# Reshaping a minibinder against a Bacteroidota Hpt domain

The starting design was a helical minibinder of 93 residues, with its second helix laid across the helices of an Hpt domain-containing protein from Bacteroidota. All the structures and outcomes here came from computation, not experiment.

Target sequence: MTPGSDKIYRLNKLIEFIGDDTASVTNMVGVFLHSTPDLVDQIRQGFADNDLVKVGKAAHMLKPTLDIFGIDSMYDTIRAIELNAKNMEHLDQLGDQINALSNELDRVYAQIKTDFPTA

Starting binder: SKIVEIIKSADNPELQDLLNRIFYNFLIFLRSDDDDDPEDAIEAIAEEFAEEIEGLSSEEKSILKKFLDELSKLAGDSGNAQKVVEYLKSYLQ

Predicted starting complex, target first:
């Protein structure tokens, strides 16, 4: 919990790209809410199927997303998921890392939906 | 923001949604550090939208072309981002 805000995401980088027009920001937030769970599902499905190429590719796609939306709590975790899947290393940790990512993103979605109810 | 103006000027919600999703994925691509195999990443992002682009009417494809011209300006000197735009334009045929 941070002073003045309990937010676990930030939009300053998104706004640098698209400007601060409310409709535009809301639309991009909406795309995030609808597309990001699919990437997490691809990671989960890849792991369940022992398809580490799929895990690595989906994690790779998620890195810039987490960066643009300021989801700094998962910075190390997403990189560990990608690297461990790509190199086939530390696979005993991979399941927990994916769960941690999924749980934190569920918290992010909930916070965003409160802040952007029309997204 | 000419890109945002084009999206707002689209007269149907499905086209607006497609343009917003392309814009979003393009921004994500611009932030990517695709140093392993950029051609696979370029192809993957463009192919995601191929069927939807090919299904557009001639009028909608004209709007998308204007939108893609603006994305090319945003891409600047990024050869990889320019290739994404080129792939997306190829579906306008």
């Amino acid at each position: 919990m941070t002073p003045g805000s309990d937010k676990i995401y930030r939009l300053n980088k998104l706004i640098e790209f698209i400007g601060d027009d409310t409709a535009s920001v809301t639309n991009m937030v909406g795309v995030f809410l609808h597309s990001t769970p699919d990437l997490v599902d691809q990671i989960r499905q890849g792991f369940a199927d022992n398809d580490l190429v799929k895990v690595g590719k989906a994690a790779h796609m998620l890195k810039p997303t987490l960066d643009i939306f300021g989801i700094d709590s998962m910075y190390d975790t997403i990189r560990a998921i990608e690297l461990n899947a790509k190199n086939m290393e530390h696979l005993d940790q991979l399941g927990d890392q994916i769960n941690a990512l999924s749980n934190e993103l569920d918290r992010v979605y909930a916070q965003i939906k409160t802040d952007f109810p029309t997204a | 923001s000419k890109i945002v103006e084009i999206i707002k000027s689209a007269d149907n919600p499905e086209l607006q949604d497609l343009l917003n999703r392309i814009f979003y994925n393009f921004l994500i691509f611009l932030r990517s550090d695709d140093d392993d195999d950029p051609e696979d990443a370029i192809e993957a992002i463009a192919e995601e939208f191929a069927e939807e682009i090919e299904g557009l009417s001639s009028e909608e494809k004209s709007i998308l072309k204007k939108f893609l011209d603006e994305l090319s300006k945003l891409a600047g000197d990024s050869g990889n981002a320019q290739k994404v735009v080129e792939y997306l334009k190829s579906y306008l045929q």

At the centre, binder Phe23, Tyr24, Leu27 and Ile28 covered a largely hydrophobic target surface that included Phe17, Met28, Phe32 and Pro64. Around them, binder Lys8, Arg31, Asp33 and Asp36 formed salt bridges.

## 1. Asn20Glu + Arg21Lys + Phe23Pro + Asp33Ser

On binder helix 2, Asn20, Arg21 and Phe23 together touched target Ile18, Asn27, Met28 and Val31, while loop residue Asp33 paired with target Lys63. The variant ranked far worse than the start, with no reliable binding arrangement. Proline, which lacks a backbone hydrogen-bond donor, probably disrupted the helix.

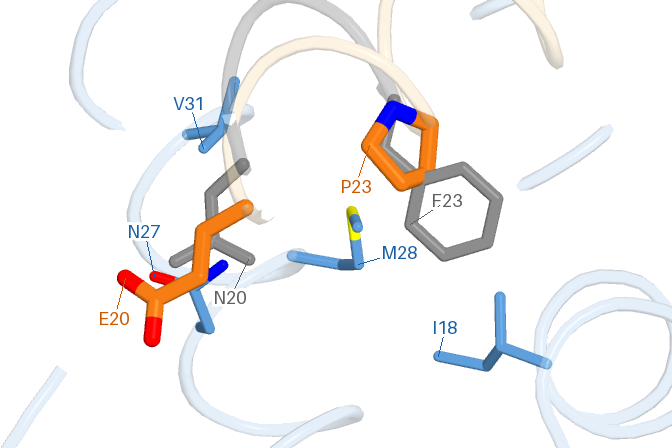
Asn20Glu and Phe23Pro are shown near target Ile18, Asn27 and Met28, with old side chains gray, new ones orange and target residues blue. Throughout, dashed lines are the polar contacts of just the one model drawn; the discussion ignores those that don't recur across predictions.

## 2. Lys8Tyr + Ile28Met + Arg31Trp + Asp33Thr

Binder Lys8, Arg31 and Asp33 formed salt bridges with target Asp21, Asp67 and Lys63, respectively, and Ile28 rested on target Pro64 and Thr65. This was a poorer predicted binder. Tryptophan covered the arginine's patch, but its packing perhaps failed to repay the loss of those bridges.

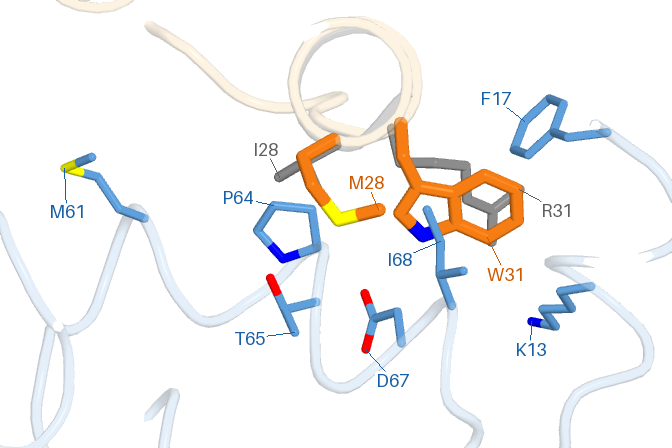
Arg31Trp and Ile28Met are shown with target Phe17, Pro64 and Asp67.

## 3. Asn20Tyr + Arg21Ile + Asp33Lys

Binder Asn20 lay against target Asn27 and Met28, Arg21 against target Val31, and Asp33 paired with target Lys63. The ranking hardly moved. Tyrosine hydrogen-bonded to target Ser24 and lysine found no stable partner, suggesting that the lost bridge was dispensable or compensated.

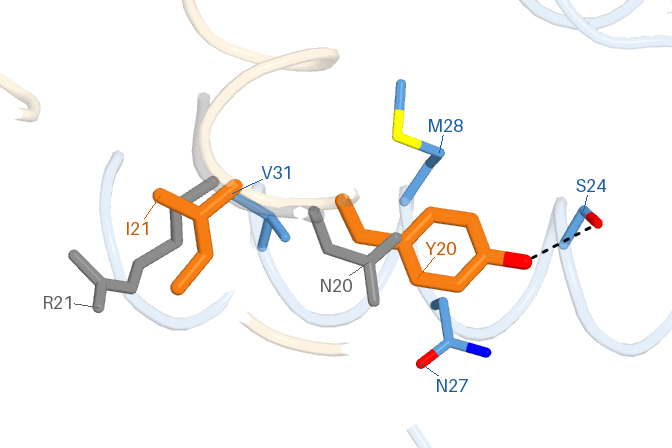
Asn20Tyr and Arg21Ile appear with target Ser24, Asn27 and Val31.

## 4. Val4Trp + Lys8Arg + Phe23Leu + Tyr24Asp

On binder helix 1, Val4 and Lys8 met target Ser24 and Asp21. Binder Phe23 touched target Ile18 and Met28, and Tyr24 nestled among target Met28, Val31, Phe32 and Phe69. The result ranked far worse and could not be placed confidently. Burying aspartate's charge in that hydrophobic pocket was probably costly.

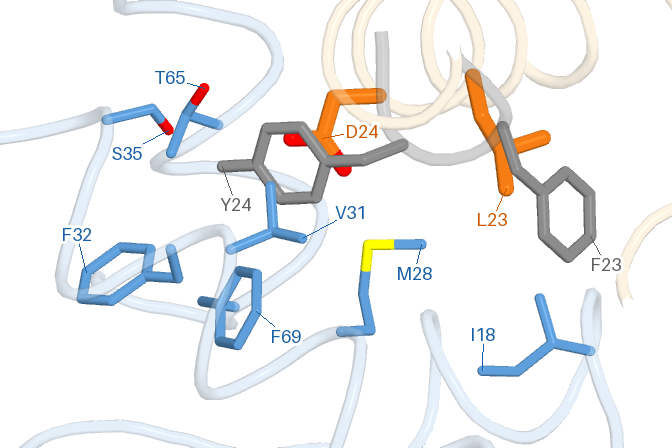
Tyr24Asp and Phe23Leu appear with target Met28, Phe32 and Phe69.

## 5. Leu27Thr + Ile28Ala + Asp33Ser + Asp36Glu

Binder Leu27 and Ile28 covered target Phe17, Pro64 and Thr65, while the loop aspartates paired with target Lys63 and Lys86. A much poorer predicted binder emerged. Threonine still touched target Phe17, alanine reached only target Pro64, and glutamate took over target Lys63. Shrinking neighbouring hydrophobic side chains plausibly loosened the central packing.

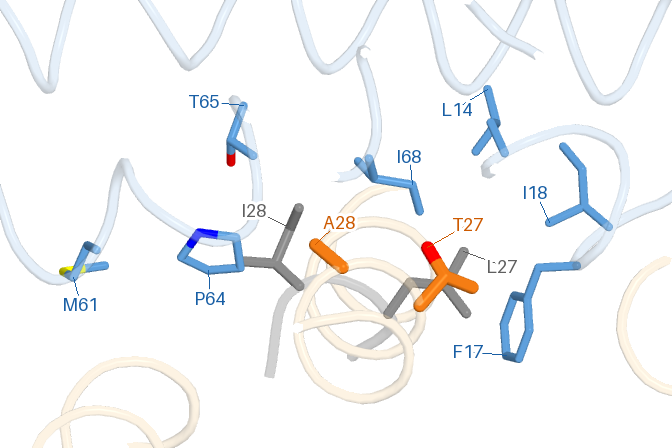
Leu27Thr and Ile28Ala are drawn with target Phe17, Pro64 and Thr65.

## 6. Val4Asn + Arg21Thr + Leu27Val + Ile28Leu

The original residues touched, in order, target Ser24, Val31, Phe17 and the Pro64–Thr65 pair. This variant ranked about level with the incumbent. Asparagine hydrogen-bonded to target Ser24, and valine and leucine both reached target Ile68, possibly offsetting the loss of binder Lys8's salt bridge.

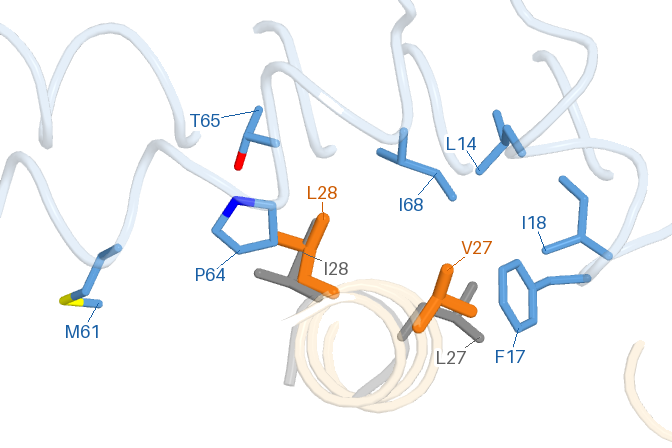
Ile28Leu and Leu27Val appear with target Phe17, Pro64 and Ile68.

## 7. Lys8Phe + Arg21Phe + Tyr24Ser + Arg31Tyr

Binder Lys8 and Arg31 paired with target aspartates, Arg21 touched target Val31, and Tyr24 occupied the hydrophobic pocket. The combination ranked far worse, yielding no trustworthy complex. Serine was probably too small and polar for the pocket, though the other substitutions may have contributed.

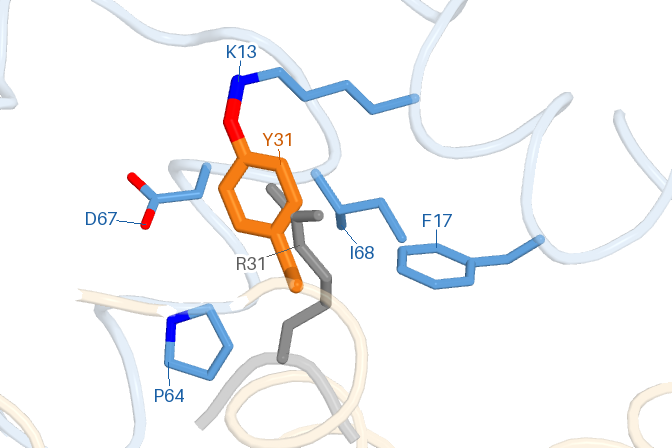
Arg31Tyr is shown with target Lys13, Phe17 and Asp67.

## 8. Phe23Lys + Tyr24Phe + Asp36Asn

Binder Phe23 and Tyr24 shared target Met28, and Asp36 paired with target Lys86. Here the predicted binder was far poorer. Phenylalanine preserved the pocket contacts and asparagine hydrogen-bonded to target His60, but lysine missed target Ile18, and helix 1 lost its contacts. A charge against target Met28 was a likely cause, although the missing tyrosine hydroxyl could also have mattered.

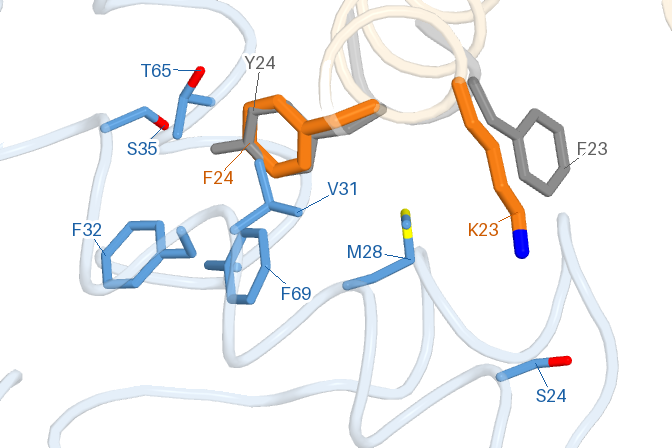
Tyr24Phe and Phe23Lys appear with target Met28, Phe32 and Phe69.

## 9. Phe23Leu + Ile28Val + Arg31Ala + Ala41Gln

Binder Phe23 and Ile28 lay on the central hydrophobic surface, while Arg31 paired with target Asp67 but sat near the positive target Lys13. Ala41, on binder helix 3, had no lasting contact. This variant ranked better and became the incumbent.

Leucine retained target Met28, valine retained target Pro64, alanine fitted against target Pro64 and Ile68, and glutamine grazed target His60 and Met61. Relief of charge repulsion may have outweighed the lost bridge, but no substitution was tested alone.

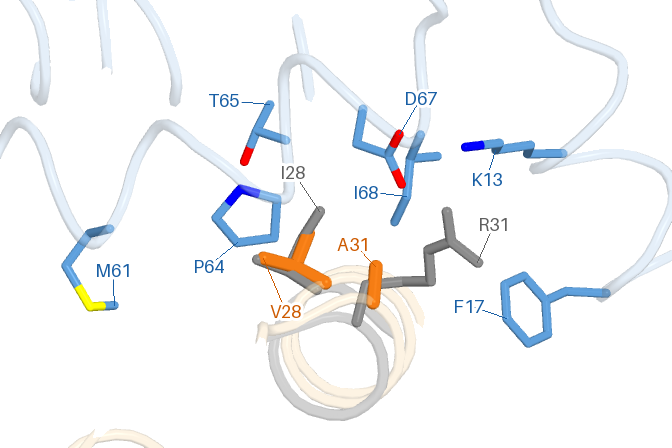
Arg31Ala and Ile28Val are drawn with target Lys13, Pro64 and Asp67.

## 10. Lys8Tyr + Tyr24Trp + Leu30Met + Asp36Tyr

Binder Lys8 paired with target Asp21, Tyr24 filled the pocket, Leu30 brushed target Phe17, and Asp36 now lacked a steady partner. The variant ranked alongside the new incumbent. Tryptophan kept the pocket contacts and hydrogen-bonded to target Ser35, suggesting room for a larger ring. Binder helix 1 gained hydrogen bonds, while Asn20 lost its packing.

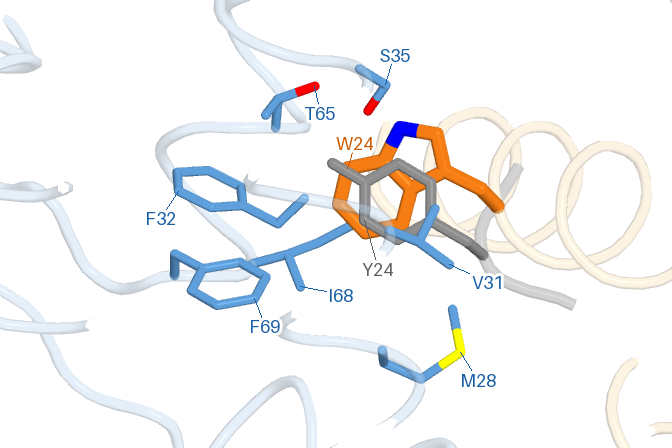
Tyr24Trp is shown with target Phe32, Ser35 and Phe69.

## 11. Ile45Val + Glu60Asp + Leu74Ala

Of these residues on binder helices 3 and 4, only Leu74 reached the target, lightly, at Phe17. The variant was a better predicted binder and was carried forward. Alanine settled against target Phe17, valine skimmed target Met61, and aspartate stayed clear. Binder Val4 and Phe29 gained packing against target Ile18 and Met61, and Gln41 hydrogen-bonded to the backbone of target Lys57. Smaller side chains perhaps let the helices sit closer.

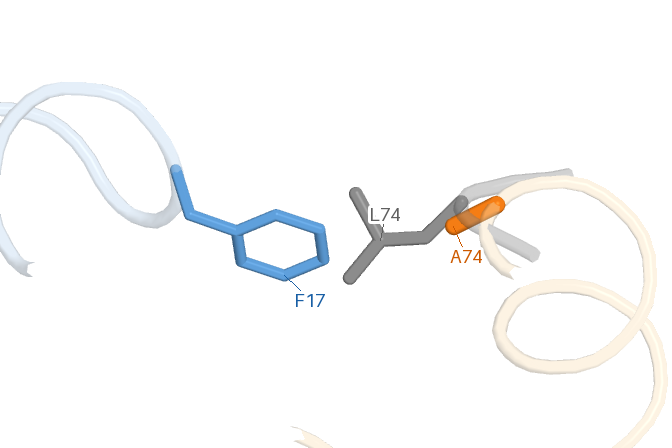
Leu74Ala is shown beside target Phe17.

## 12. Lys8Leu + Asp37Asn + Val45Phe + Ala74Gln

Binder Lys8 paired with target Asp21, Val45 grazed target Met61, Ala74 met target Phe17, and Asp37 had no steady partner. This combination ranked worse. Glutamine still touched target Phe17, but the bridge disappeared, as did the contacts of binder Phe29 and Gln41. Added bulk may have tilted the binder away from target Met61.

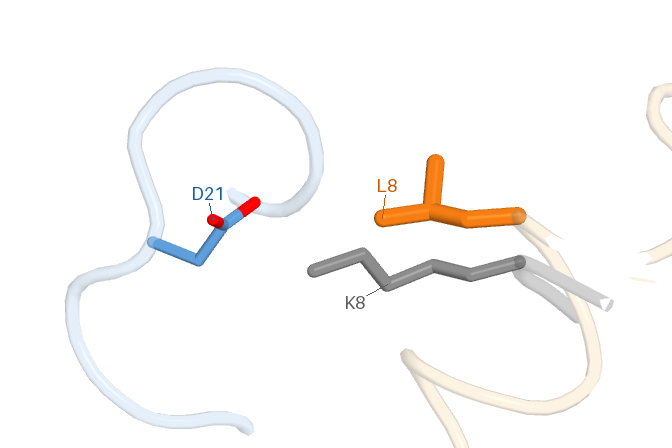
Lys8Leu is shown beside target Asp21.

## 13. Leu27Ile + Ser32Asp + Lys89Arg

Binder Leu27 touched target Phe17, loop residue Ser32 touched target Pro64, and Lys89 lay off the interface. The ranking was essentially unchanged. Isoleucine added target Ile68, and aspartate hydrogen-bonded to target His60, a bond that perhaps merely replaced one with water.

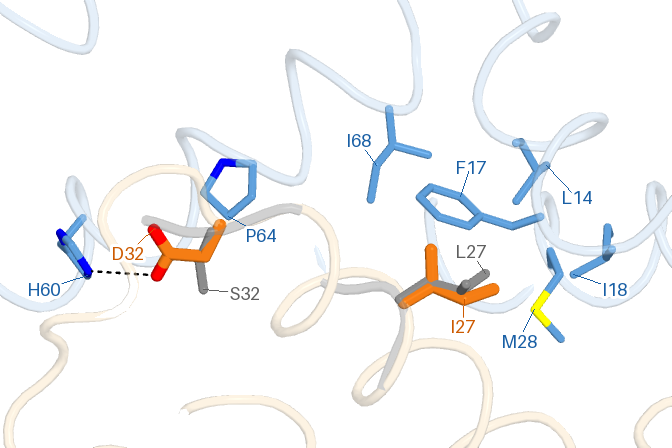
Leu27Ile and Ser32Asp appear with target Phe17, His60 and Ile68.

## 14. Leu23Asp + Tyr24Val + Phe29Val

Binder Leu23 and Phe29 leaned on target Met28 and Met61, with Tyr24 in its pocket. The variant ranked far worse, and its placement was uncertain. Adding a charge while removing two rings probably dismantled the hydrophobic centre.

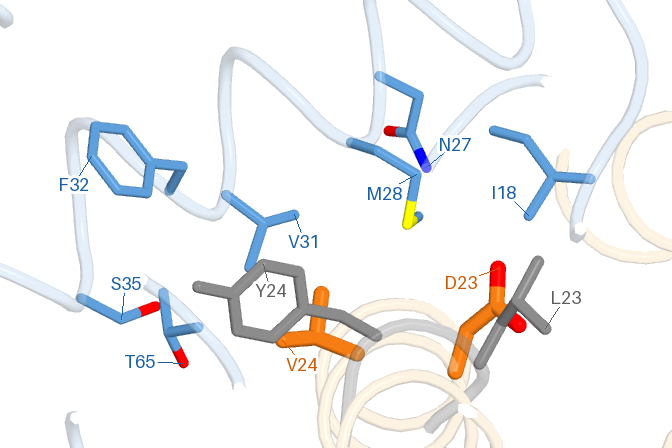
Tyr24Val and Leu23Asp are drawn with target Ile18, Met28 and Phe32.

## 15. Phe26Tyr + Ala31Val + Gln41Ser

Binder Phe26 touched target Phe17, Ala31 touched target Ile68, and Gln41 held target Lys57 and Met61. This was a comparable predicted binder. Tyrosine and serine made no stable contacts, but valine extended to target Phe17, Pro64 and Asp67, possibly balancing the losses.

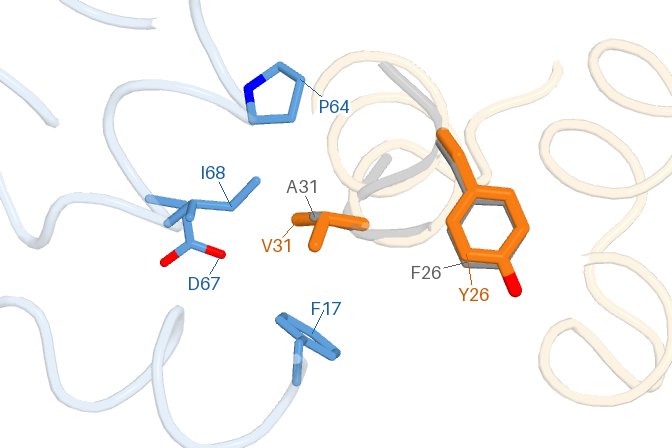
Ala31Val and Phe26Tyr appear with target Phe17, Pro64 and Ile68.

## 16. Leu23Met + Tyr24Thr + Phe29Tyr

Binder Leu23 and Phe29 contacted the target methionines, and Tyr24 reached target Phe32 and Phe69. The variant was a far poorer predicted binder, without a dependable docking position. Since the other substitutions were conservative, losing the ring at position 24 seemed the likeliest cause.

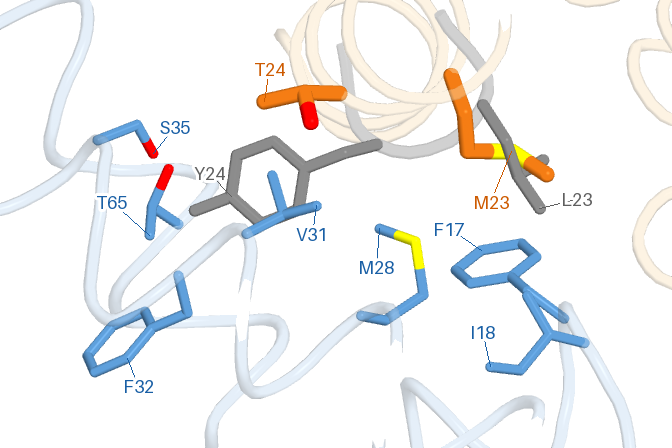
Tyr24Thr and Leu23Met are shown with target Met28, Val31 and Phe32.

## 17. Leu23His + Leu27Met + Asp36Ile + Asp40His

The binder leucines covered target Met28 and Phe17, Asp36's backbone hydrogen-bonded to target His60, and Asp40 brushed target Lys57. This variant ranked worse. His23 added target Ile18 and Met27 added target Leu14 and Ile68, but binder positions 36 and 40 disengaged. Those losses, with others at binder Val4, Phe29 and Gln41, apparently outweighed the gains.

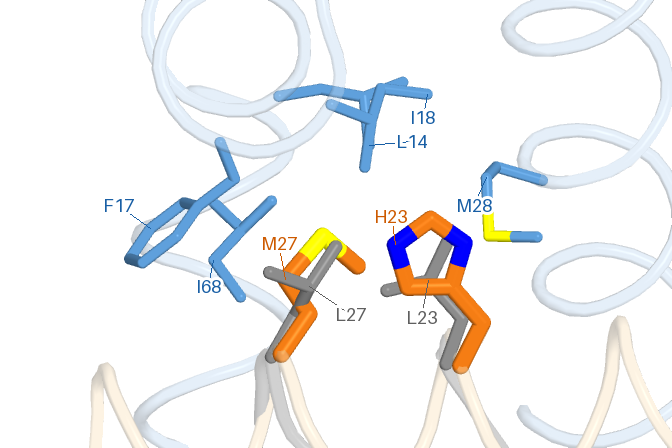
Leu27Met and Leu23His appear with target Leu14, Phe17 and Met28.

## 18. Asn20Ile + Leu27Phe + Val28Met

Binder Asn20 touched target Asn27 and Met28, while Leu27 and Val28 covered target Phe17 and Pro64. The variant ranked about even with the incumbent. Isoleucine kept only target Asn27, while phenylalanine and methionine together added target Leu14, Thr65 and Ile68. The contacts did not explain why broader packing brought no benefit.

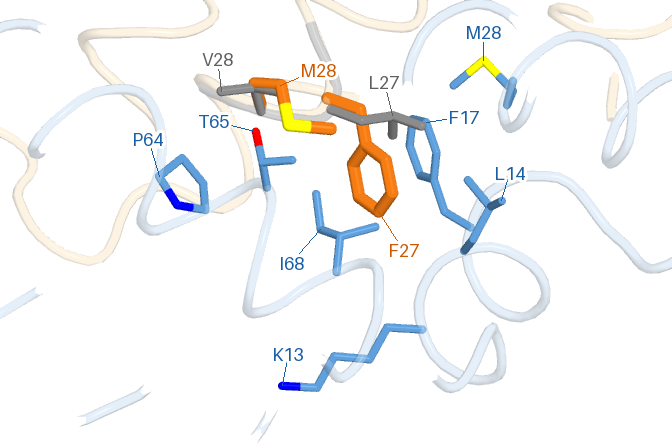
Leu27Phe and Val28Met are drawn with target Leu14, Phe17 and Ile68.

## The final design and what the target wanted

The best design was variant 11, which ranked better than the start and had a confidently predicted interface. It carried Phe23Leu + Ile28Val + Arg31Ala + Ala41Gln + Ile45Val + Glu60Asp + Leu74Ala.

Final binder: SKIVEIIKSADNPELQDLLNRILYNFLVFLASDDDDDPEDQIEAVAEEFAEEIEGLSSEDKSILKKFLDELSKAAGDSGNAQKVVEYLKSYLQ

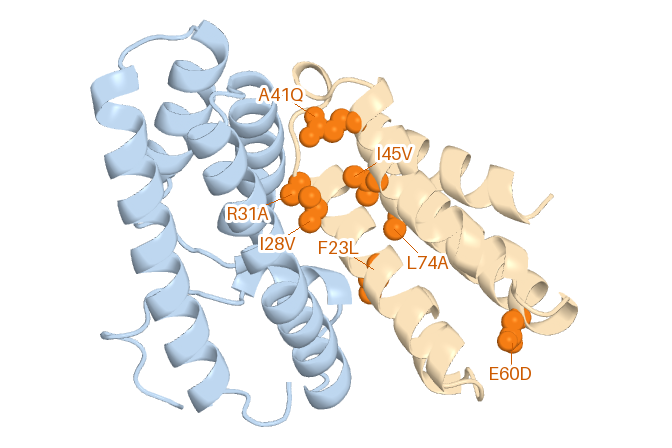
The final complex is shown with the target pale blue, the binder pale orange and side chains differing from the start as orange spheres.

Because substitutions came in groups, each preference remained an inference. The predictions favored a large aromatic at binder position 24, tyrosine or tryptophan, against target Met28, Val31, Phe32 and Phe69. They favored hydrophobic neighbours at binder positions 23, 27 and 28, with latitude in shape at the last two, and small nonpolar side chains at 31, 45 and 74. Binder Phe26, Leu27, Leu30 and Ala74 enclosed target Phe17, while binder Lys8, Phe29 and Gln41 supported the edges. The predictions argued against proline in helix 2, charge at 23, shrinking 27 and 28 together and, most consistently, a small side chain at 24.